The target is a bacterial cyclic nucleotide-binding domain-containing protein.

Target sequence: MDTIEALKQVMIFKDVPDHVLEIVARTAEEVTIPAGETIVSMTDRPNALYVIRSGTVRAFPEGGKAPPVLFGTGETIGDAQFIDGGVAGGTVTALERVDLFVIRSEKLADALAGHPEAGYELYRAIARSLAGRLRRAVGMLAFATERKDRS

Starting binder sequence: MSFIDRVVDVIEEALDENSPESIRFIAALASRLAMFLRYVEAEGGRPDDEALDKYLVEIVRETIRQFPKKNIKVPPEFFRLLD

The two are predicted to dock like this:
Amino acid sequence: MDTIEALKQVMIFKDVPDHVLEIVARTAEEVTIPAGETIVSMTDRPNALYVIRSGTVRAFPEGGKAPPVLFGTGETIGDAQFIDGGVAGGTVTALERVDLFVIRSEKLADALAGHPEAGYELYRAIARSLAGRLRRAVGMLAFATERKDRS
Amino acid sequence: MSFIDRVVDVIEEALDENSPESIRFIAALASRLAMFLRYVEAEGGRPDDEALDKYLVEIVRETIRQFPKKNIKVPPEFFRLLD
């Protein structure tokens, strides 16, 4: 499967136009992470989007109060920090051998510099995909609220 | 209507009417909210409405703090949400 076809399987890229995705694909680096290794540390500024091609990673939120969350094929890590350059806020480790595309913010920004409309289309498509997921999650949250007993 | 419903409504409206100057803010906010809700789901329960609203307000504020630096506009509706 070529890089563009693999990126089309990624949840946040599903509505990205092909010509924009081609630009993203040119910046993607293939990286393999051994089982047990840390991908992102809590205080890092990763400035990169991590696309999971295979394997499972575990994300631990800062503060340690919530249980860890698992991410697998077609999902991404570091979405917000990739966009805004902020601190990771959590630690991500590989549970098994993990194959990634790594899309570094600076490299992508350089590739988009001659294509400002493509940059807008990219972020709009990412936001649209996430907004759909947010609406579904909000519906699930409303059901949980109605069942919650404070006794 | 819950606070999170209002935030998602504003995001969806902004996606239909937004300018290139605001789109990175919208994408970053949506990403932070999606991750937060993923953690809420993983806990198997949720805070009461008041606590949930406080977390959500802080996520909006944190996203705003990341973006004043480079001509990236925060849609004014998001400031009104914090009122």
């Amino acid at each position: 499967m070529d890089t563009i076809e693999a990126l089309k399987q990624v949840m946040i890229f599903k509505d990205v136009p092909d010509h924009v995705l081609e630009i993203v694909a040119r910046t993607a680096e293939e990286v393999t992470i051994p089982a047990g290794e840390t991908i992102v540390s809590m205080t890092d500024r990763p400035n990169a989007l991590y696309v999971i091609r295979s394997g499972t990673v575990r994300a631990f939120p800062e503060g340690g109060k919530a249980p860890p969350v698992l991410f697998g094929t077609g999902e991404t890590i570091g979405d917000a920090q990739f966009i805004d350059g902020g601190v990771a806020g959590g630690t991500v480790t590989a549970l098994e051998r993990v194959d990634l595309f790594v899309i570094r913010s600076e490299k992508l920004a350089d590739a988009l510099a001659g294509h400002p409309e493509a940059g807008y289309e990219l972020y709009r498509a990412i936001a649209r995909s996430l907004a759909g997921r947010l609406r579904r999650a909000v519906g699930m949250l409303a059901f949980a609220t109605e069942r919650k007993d404070r006794s | 209507m819950s606070f999170i419903d209002r935030v998602v409504d504003v995001i969806e409206e902004a996606l239909d009417e937004n300018s290139p100057e605001s789109i990175r803010f919208i994408a970053a906010l949506a990403s932070r909210l999606a991750m937060f809700l993923r953690y809420v789901e993983a806990e198997g329960g949720r805070p009461d409405d008041e606590a949930l609203d406080k977390y959500l307000v802080e996520i909006v504020r944190e996203t705003i703090r990341q973006f004043p630096k480079k001509n990236i506009k925060v849609p004014p509706e998001f400031f009104r949400l914090l009122d």

All structures and binding effects described here are computed predictions, not measurements.

The first design, with leucine in place of the binder's Glu43, is expected to leave affinity about unchanged. Both side chains, on the second helix, rest against target loop residues Ala66 and Pro67, suggesting that this contact does not require a charge. The starting binder remains the parent sequence.

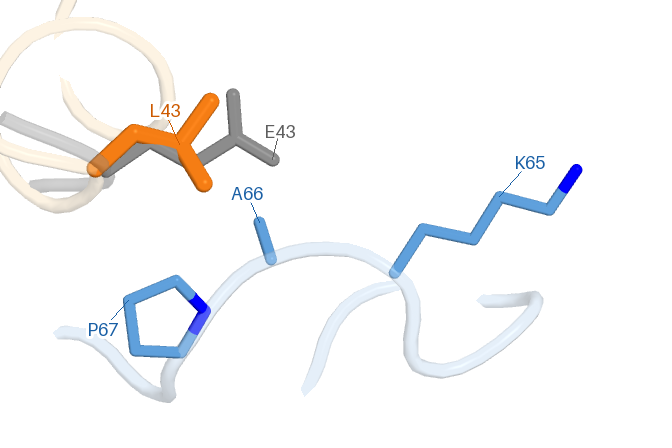
Leucine (orange) in place of binder Glu43 (gray), with target Lys65, Ala66 and Pro67 (blue). Each close-up shows one of several predicted models, with close polar atoms joined by dashes; some don't hold up in repeat predictions, and the text doesn't count them.

Isoleucine in place of Ser31, together with glutamate in place of Gly45, ranks level with the parent sequence and is not kept. Ser31, in the second helix, lies against target Asp79 and Ala80; isoleucine also reaches Ile83 and Leu130. Loop residue Gly45 only grazes target Lys148, and glutamate finds no lasting partner. The added hydrophobic contact brings no evident net benefit.

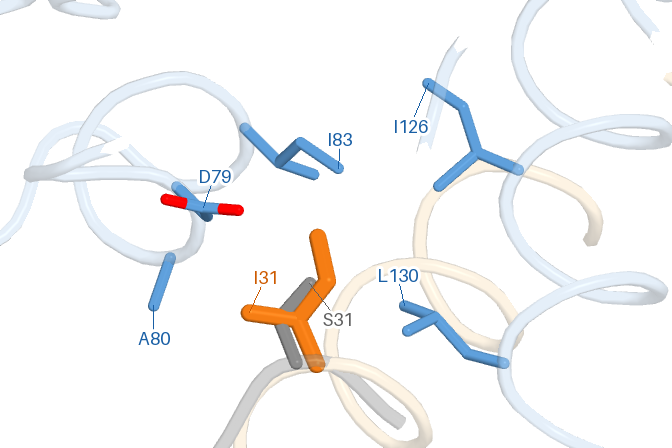
Isoleucine in place of binder Ser31, with target Asp79, Ala80, Ile83, Ile126 and Leu130.

With glutamine in place of Arg46 and leucine in place of Gln66, predicted affinity holds steady, and the parent sequence stands. At loop position 46, glutamine reproduces arginine's contact with target Leu141 and its hydrogen bond to Thr145, so the positive charge appears dispensable. In the third helix, leucine largely gives up the contact of Gln66 with target Asp84.

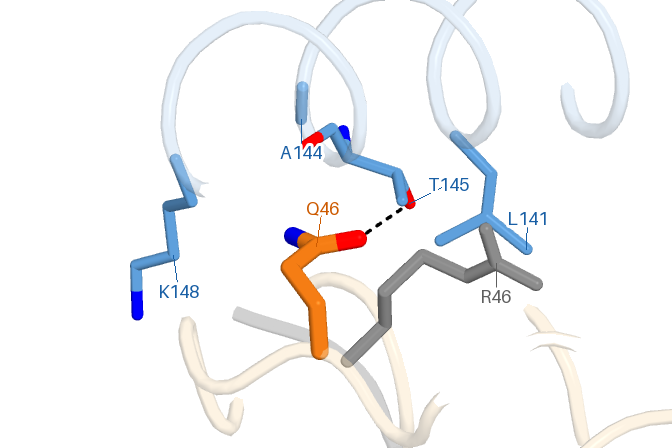
Glutamine in place of binder Arg46, with target Leu141, Ala144, Thr145 and Lys148.

Isoleucine in place of Asn18 makes no appreciable difference to the ranking and is set aside. This loop residue originally forms a backbone hydrogen bond with target Tyr120, whereas isoleucine scarcely meets the tyrosine. That bond alone therefore seems to contribute little.

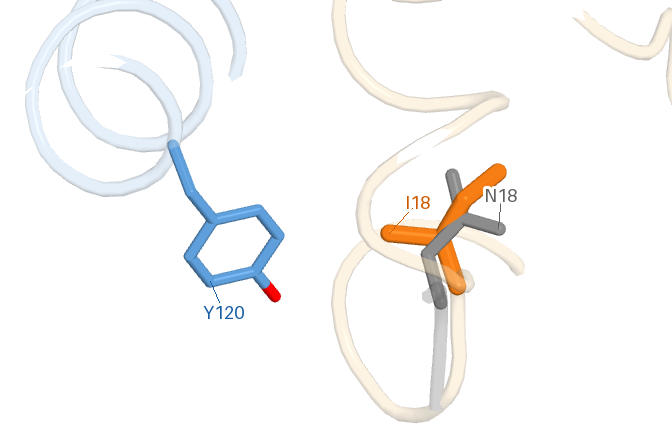
Isoleucine in place of binder Asn18, with target Tyr120.

A design carrying glutamine in place of Asp5 and glutamate in place of Ser31 is expected to reduce affinity. In the first helix, position 5 trades a salt bridge with target Arg135 for contact with Val138. Glu31 gains a salt bridge with target Arg133 and touches Leu130, but brings its negative charge close to Asp79. Either the lost bridge or this repulsion could be responsible, and neither mutation is retained.

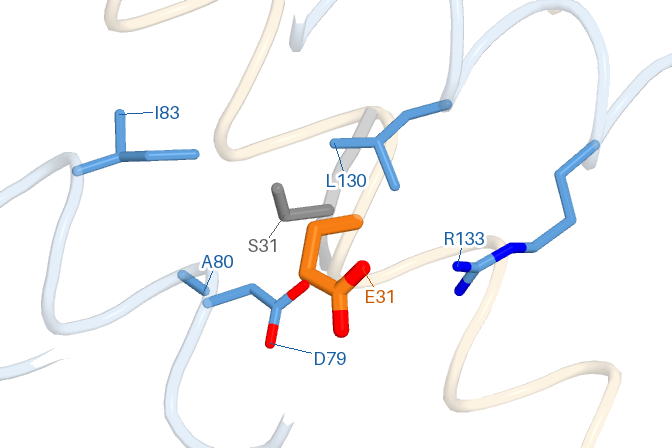
Glutamate in place of binder Ser31, with target Asp79, Ala80, Ile83, Leu130 and Arg133.

Combining isoleucine in place of Leu15 with lysine in place of Arg24 is expected to enhance affinity. Ile15, in the first helix, keeps leucine's contacts with target Ala127 and Arg128 and adds both packing and a backbone hydrogen bond with Arg124. Lys24, in the second helix, still lies along target Tyr123, and rests against Ile83 where arginine hydrogen-bonded to that residue's backbone. A closer fit may explain the gain, although the two contributions cannot be separated. This design becomes the parent sequence.

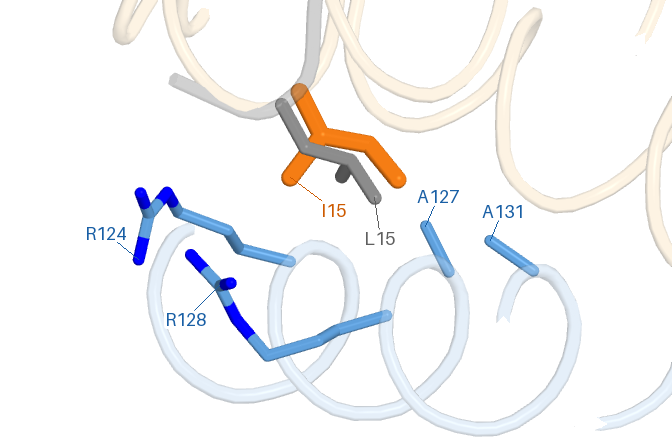
Isoleucine in place of binder Leu15, with target Arg124, Ala127, Arg128 and Ala131.

Phenylalanine in place of Ile11 and methionine in place of Pro20 give a design that ranks lower and is dropped. Phe11, in the first helix, presses on target Ala131 and Leu134, which isoleucine only brushed, and Met20 adds target Gly119 to proline's contact with Tyr120. Among other shifts, binder Asp5 loses its salt bridge with target Arg135, and binder Ile15 its hydrogen bond to Arg124. Extra bulk may displace the first helix, or removing proline may loosen the loop that follows it.

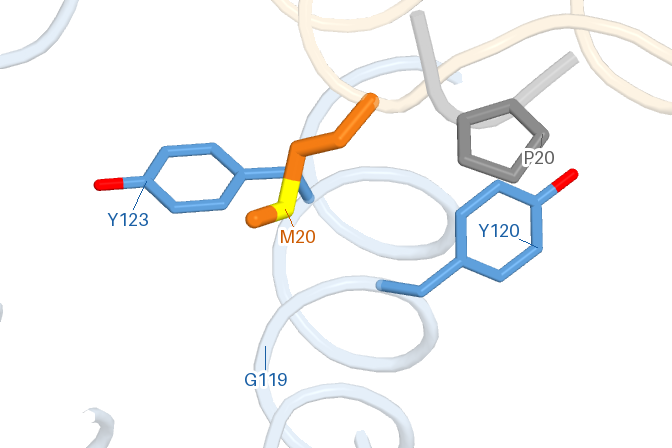
Methionine in place of binder Pro20, with target Gly119, Tyr120 and Tyr123.

Arginine in place of Ser31, as a single mutation, is expected to reduce affinity sharply and is rejected. Serine's hydrogen bond to the backbone of target Ala80 gives way to one with the backbone of Thr76 and a salt bridge with Asp79, but arginine also approaches the like charge of target Arg133. Binder Lys24, Arg32 and Gln66 lose their packing against target Ile83, Ala80 and Asp84, respectively. Repulsion and crowding probably outweigh the new bonds.

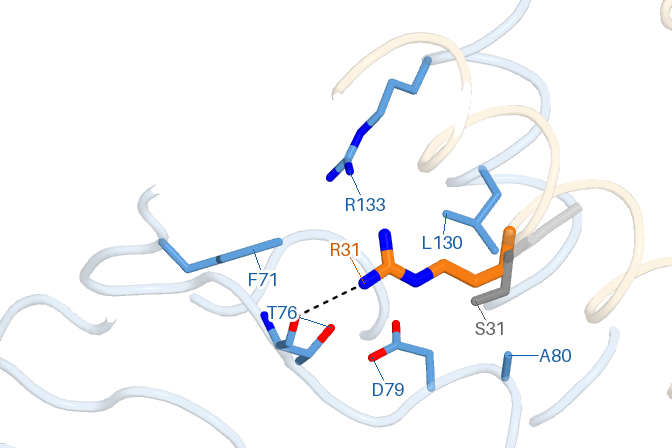
Arginine in place of binder Ser31, with target Phe71, Thr76, Asp79, Ala80, Leu130 and Arg133.

The design with arginine in place of Pro20 and leucine in place of Ala30 ranks lower, so the parent sequence is retained. Arg20 stays against target Tyr120 and adds a salt bridge with Glu117. In the second helix, Ala30 touches only target Leu130, whereas leucine also reaches Ala127, Ala131 and Leu134. However, binder Ala27 loses contact with target Ala127, and binder Ile15 loses its hydrogen bond to Arg124. Leucine may wedge the helices apart, though the loss of proline could also matter.

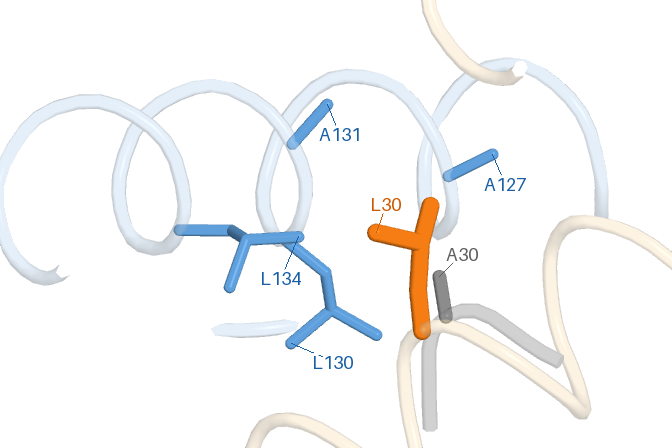
Leucine in place of binder Ala30, with target Ala127, Leu130, Ala131 and Leu134.

Serine in place of Asn18 ranks higher and joins Ile15 and Lys24 in the parent sequence. In this background asparagine hydrogen-bonds to target Tyr120; serine does so too and adds a backbone hydrogen bond to the same residue. A short polar side chain may let the loop settle more comfortably against the tyrosine. The bonds are probably not the whole explanation, since isoleucine here gave one up without an evident penalty.

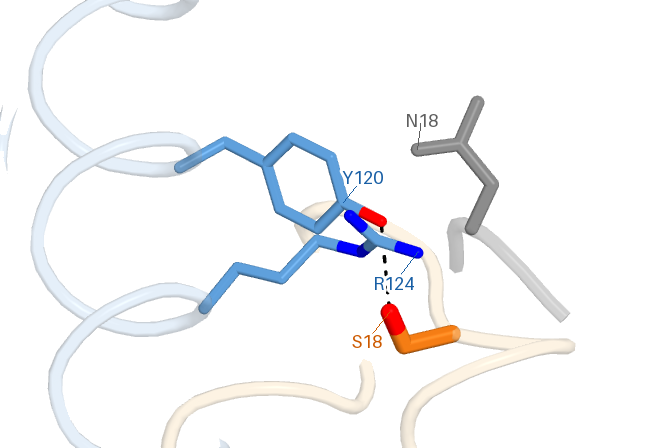
Serine in place of binder Asn18, with target Tyr120 and Arg124.

Lysine in place of Ser31 is expected to reduce affinity and is not adopted. Like arginine, it forms a salt bridge with target Asp79 and reaches Leu130, but sits near Arg133 and forfeits the hydrogen bond to the Ala80 backbone. Binder Arg32 again loses contact with target Ala80. With an acid and a base both bordering this site, a side chain of either charge seems to meet repulsion along with attraction.

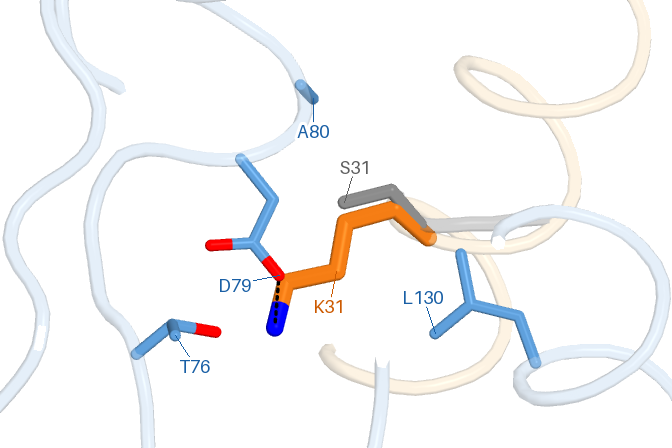
Lysine in place of binder Ser31, with target Thr76, Asp79, Ala80 and Leu130.

Pairing phenylalanine in place of Lys24 with histidine in place of Gln66 leaves the ranking essentially unchanged, and neither is kept. The aromatic ring meets target Ile83 and Tyr123 as lysine does, suggesting that position 24 supplies mainly nonpolar surface. At position 66, both glutamine and histidine make only glancing contact around target Asp84 and Gly86.

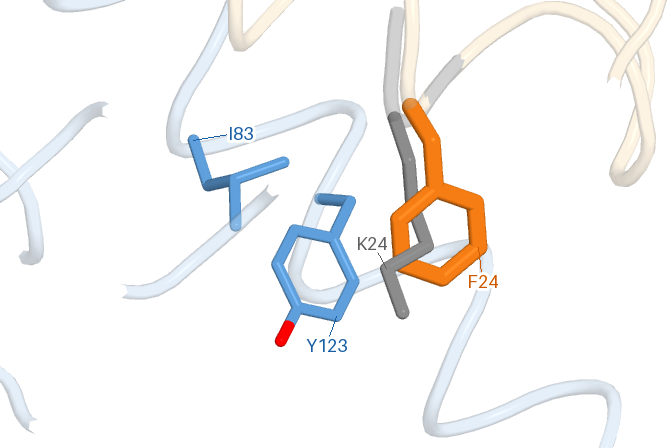
Phenylalanine in place of binder Lys24, with target Ile83 and Tyr123.

For glutamate in place of Tyr39, expected affinity is similar to that of the parent sequence, which stays as it is. Tyrosine, in the second helix, covers target Pro61, Ala66 and Val69, while glutamate retains only Pro61. Binder Met35 now touches target Val69 and may partly make up for the missing ring.

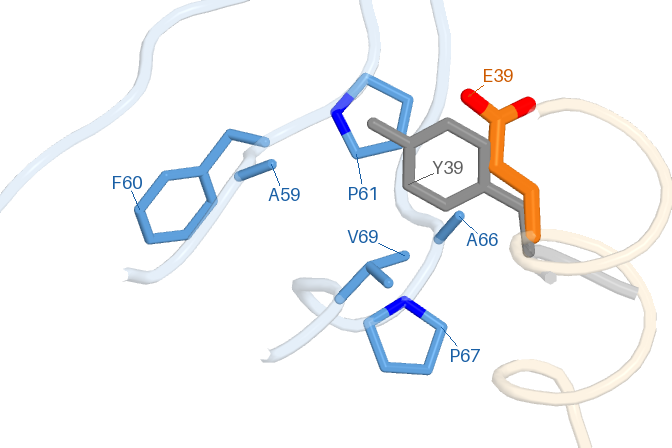
Glutamate in place of binder Tyr39, with target residues including Pro61, Ala66 and Val69.

Leucine in place of Ile23 ranks about the same and is not carried forward. Both isomers fit against target Tyr120, Tyr123 and Arg124 from the start of the second helix. Elsewhere, binder Ser31 gains contact with target Leu130, and binder Ala34 with target Arg133 and Leu134. These gains may offset the loss of the hydrogen bonds from Ser18 to target Tyr120 and of the salt bridge from Asp5 to target Arg135.

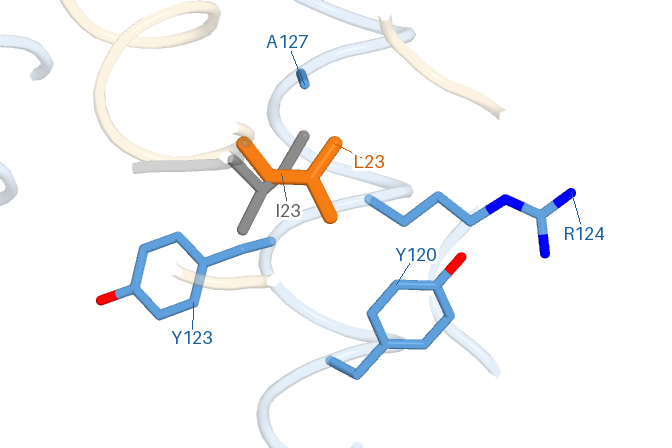
Leucine in place of binder Ile23, with target Tyr120, Tyr123, Arg124 and Ala127.

Methionine in place of Glu43 is predicted to be neutral for affinity, and glutamate stays. Methionine preserves the contacts with target Ala66 and Pro67, as leucine did. Binder Ser31 loses its hydrogen bond to the backbone of target Ala80 at no apparent cost.

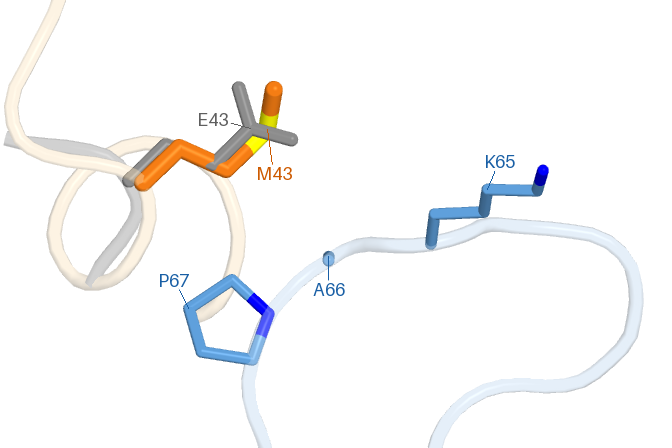
Methionine in place of binder Glu43, with target Lys65, Ala66 and Pro67.

A design with alanine in place of Ser31 and glutamine in place of Glu43 ranks alongside the parent sequence without replacing it. Alanine still touches target Asp79 and Ala80 but lacks the hydroxyl that bonded to the Ala80 backbone, while Gln43 maintains contact with target Ala66 and Pro67. This suggests that the penalties for arginine and lysine at position 31 stem more from their charge and length than from the missing hydrogen bond.

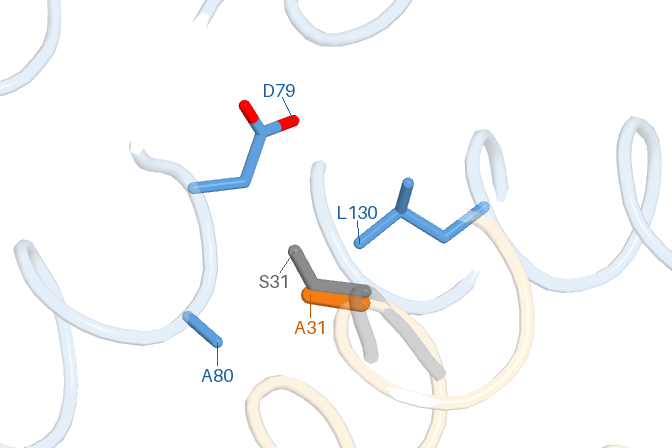
Alanine in place of binder Ser31, with target Asp79, Ala80 and Leu130.

Leucine in place of Ala30, this time with phenylalanine in place of Pro68, is expected to reduce affinity, and both mutations are discarded. Leucine again extends beyond target Leu130 to Ala127, Ala131 and Leu134. Neither residue at loop position 68 engages the target consistently, but neighboring binder Lys69 now lies near the like charge of target Arg45. Leu30 is common to two lower-ranking designs, yet each also removes a loop proline, so its role remains uncertain.

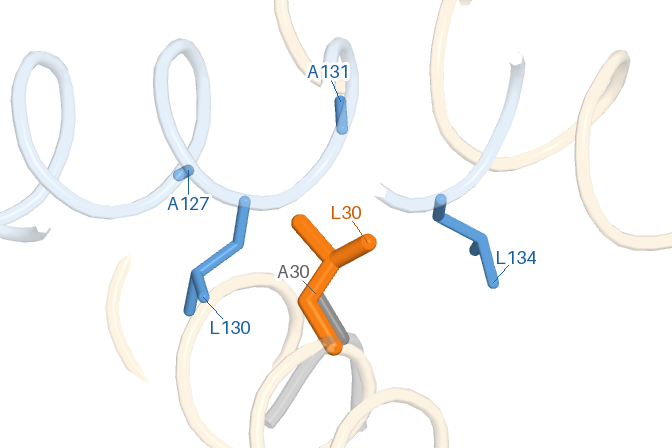
Leucine in place of binder Ala30, with target Ala127, Leu130, Ala131 and Leu134.

The best design overall carries isoleucine in place of Leu15, serine in place of Asn18 and lysine in place of Arg24. It ranks higher than the starting binder, and its interface is predicted with confidence.

Final binder sequence: MSFIDRVVDVIEEAIDESSPESIKFIAALASRLAMFLRYVEAEGGRPDDEALDKYLVEIVRETIRQFPKKNIKVPPEFFRLLD

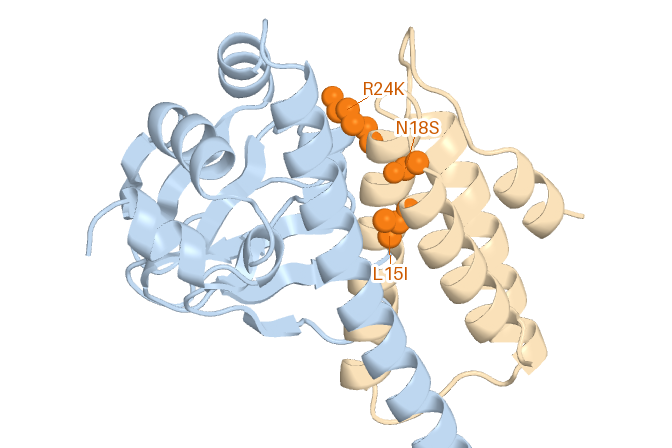
The final complex, with the target in pale blue, the binder in pale orange and side chains that differ from the start as orange spheres.

The predictions favor a binder that combines close nonpolar packing with well-matched charges. In the modelled interface, the first helix presents acids to target arginines: Asp5, Asp9 and Glu12 to Arg135, and Asp16 to Arg128. The second helix presents Arg32 and Arg38 to target Asp84 and Glu75. Nonpolar binder residues Ile23, Ala27, Ala30, Leu33 and Leu37 follow the target helix from Tyr120 to Ala137, while Met35 covers target Phe71. Most of these positions are never varied, so their importance is inferred from the structure.

The predicted gains come from modest mutations near target Tyr120 to Arg128 and Ile83: a small hydrogen-bonding serine at binder position 18, and isoleucine at 15 together with lysine at 24, where phenylalanine also appears acceptable. Binder positions 39, 43, 46 and 66 tolerate the alternatives tried, with no expected benefit. Position 31 is best left uncharged, with serine, alanine and isoleucine all apparently accommodated beside target Asp79 and Arg133. The predictions argue most clearly against a long, charged side chain there, especially arginine. More tentatively, they disfavor added bulk at binder positions 11 and 30 and the removal of loop prolines, mutations that are seen only in combination.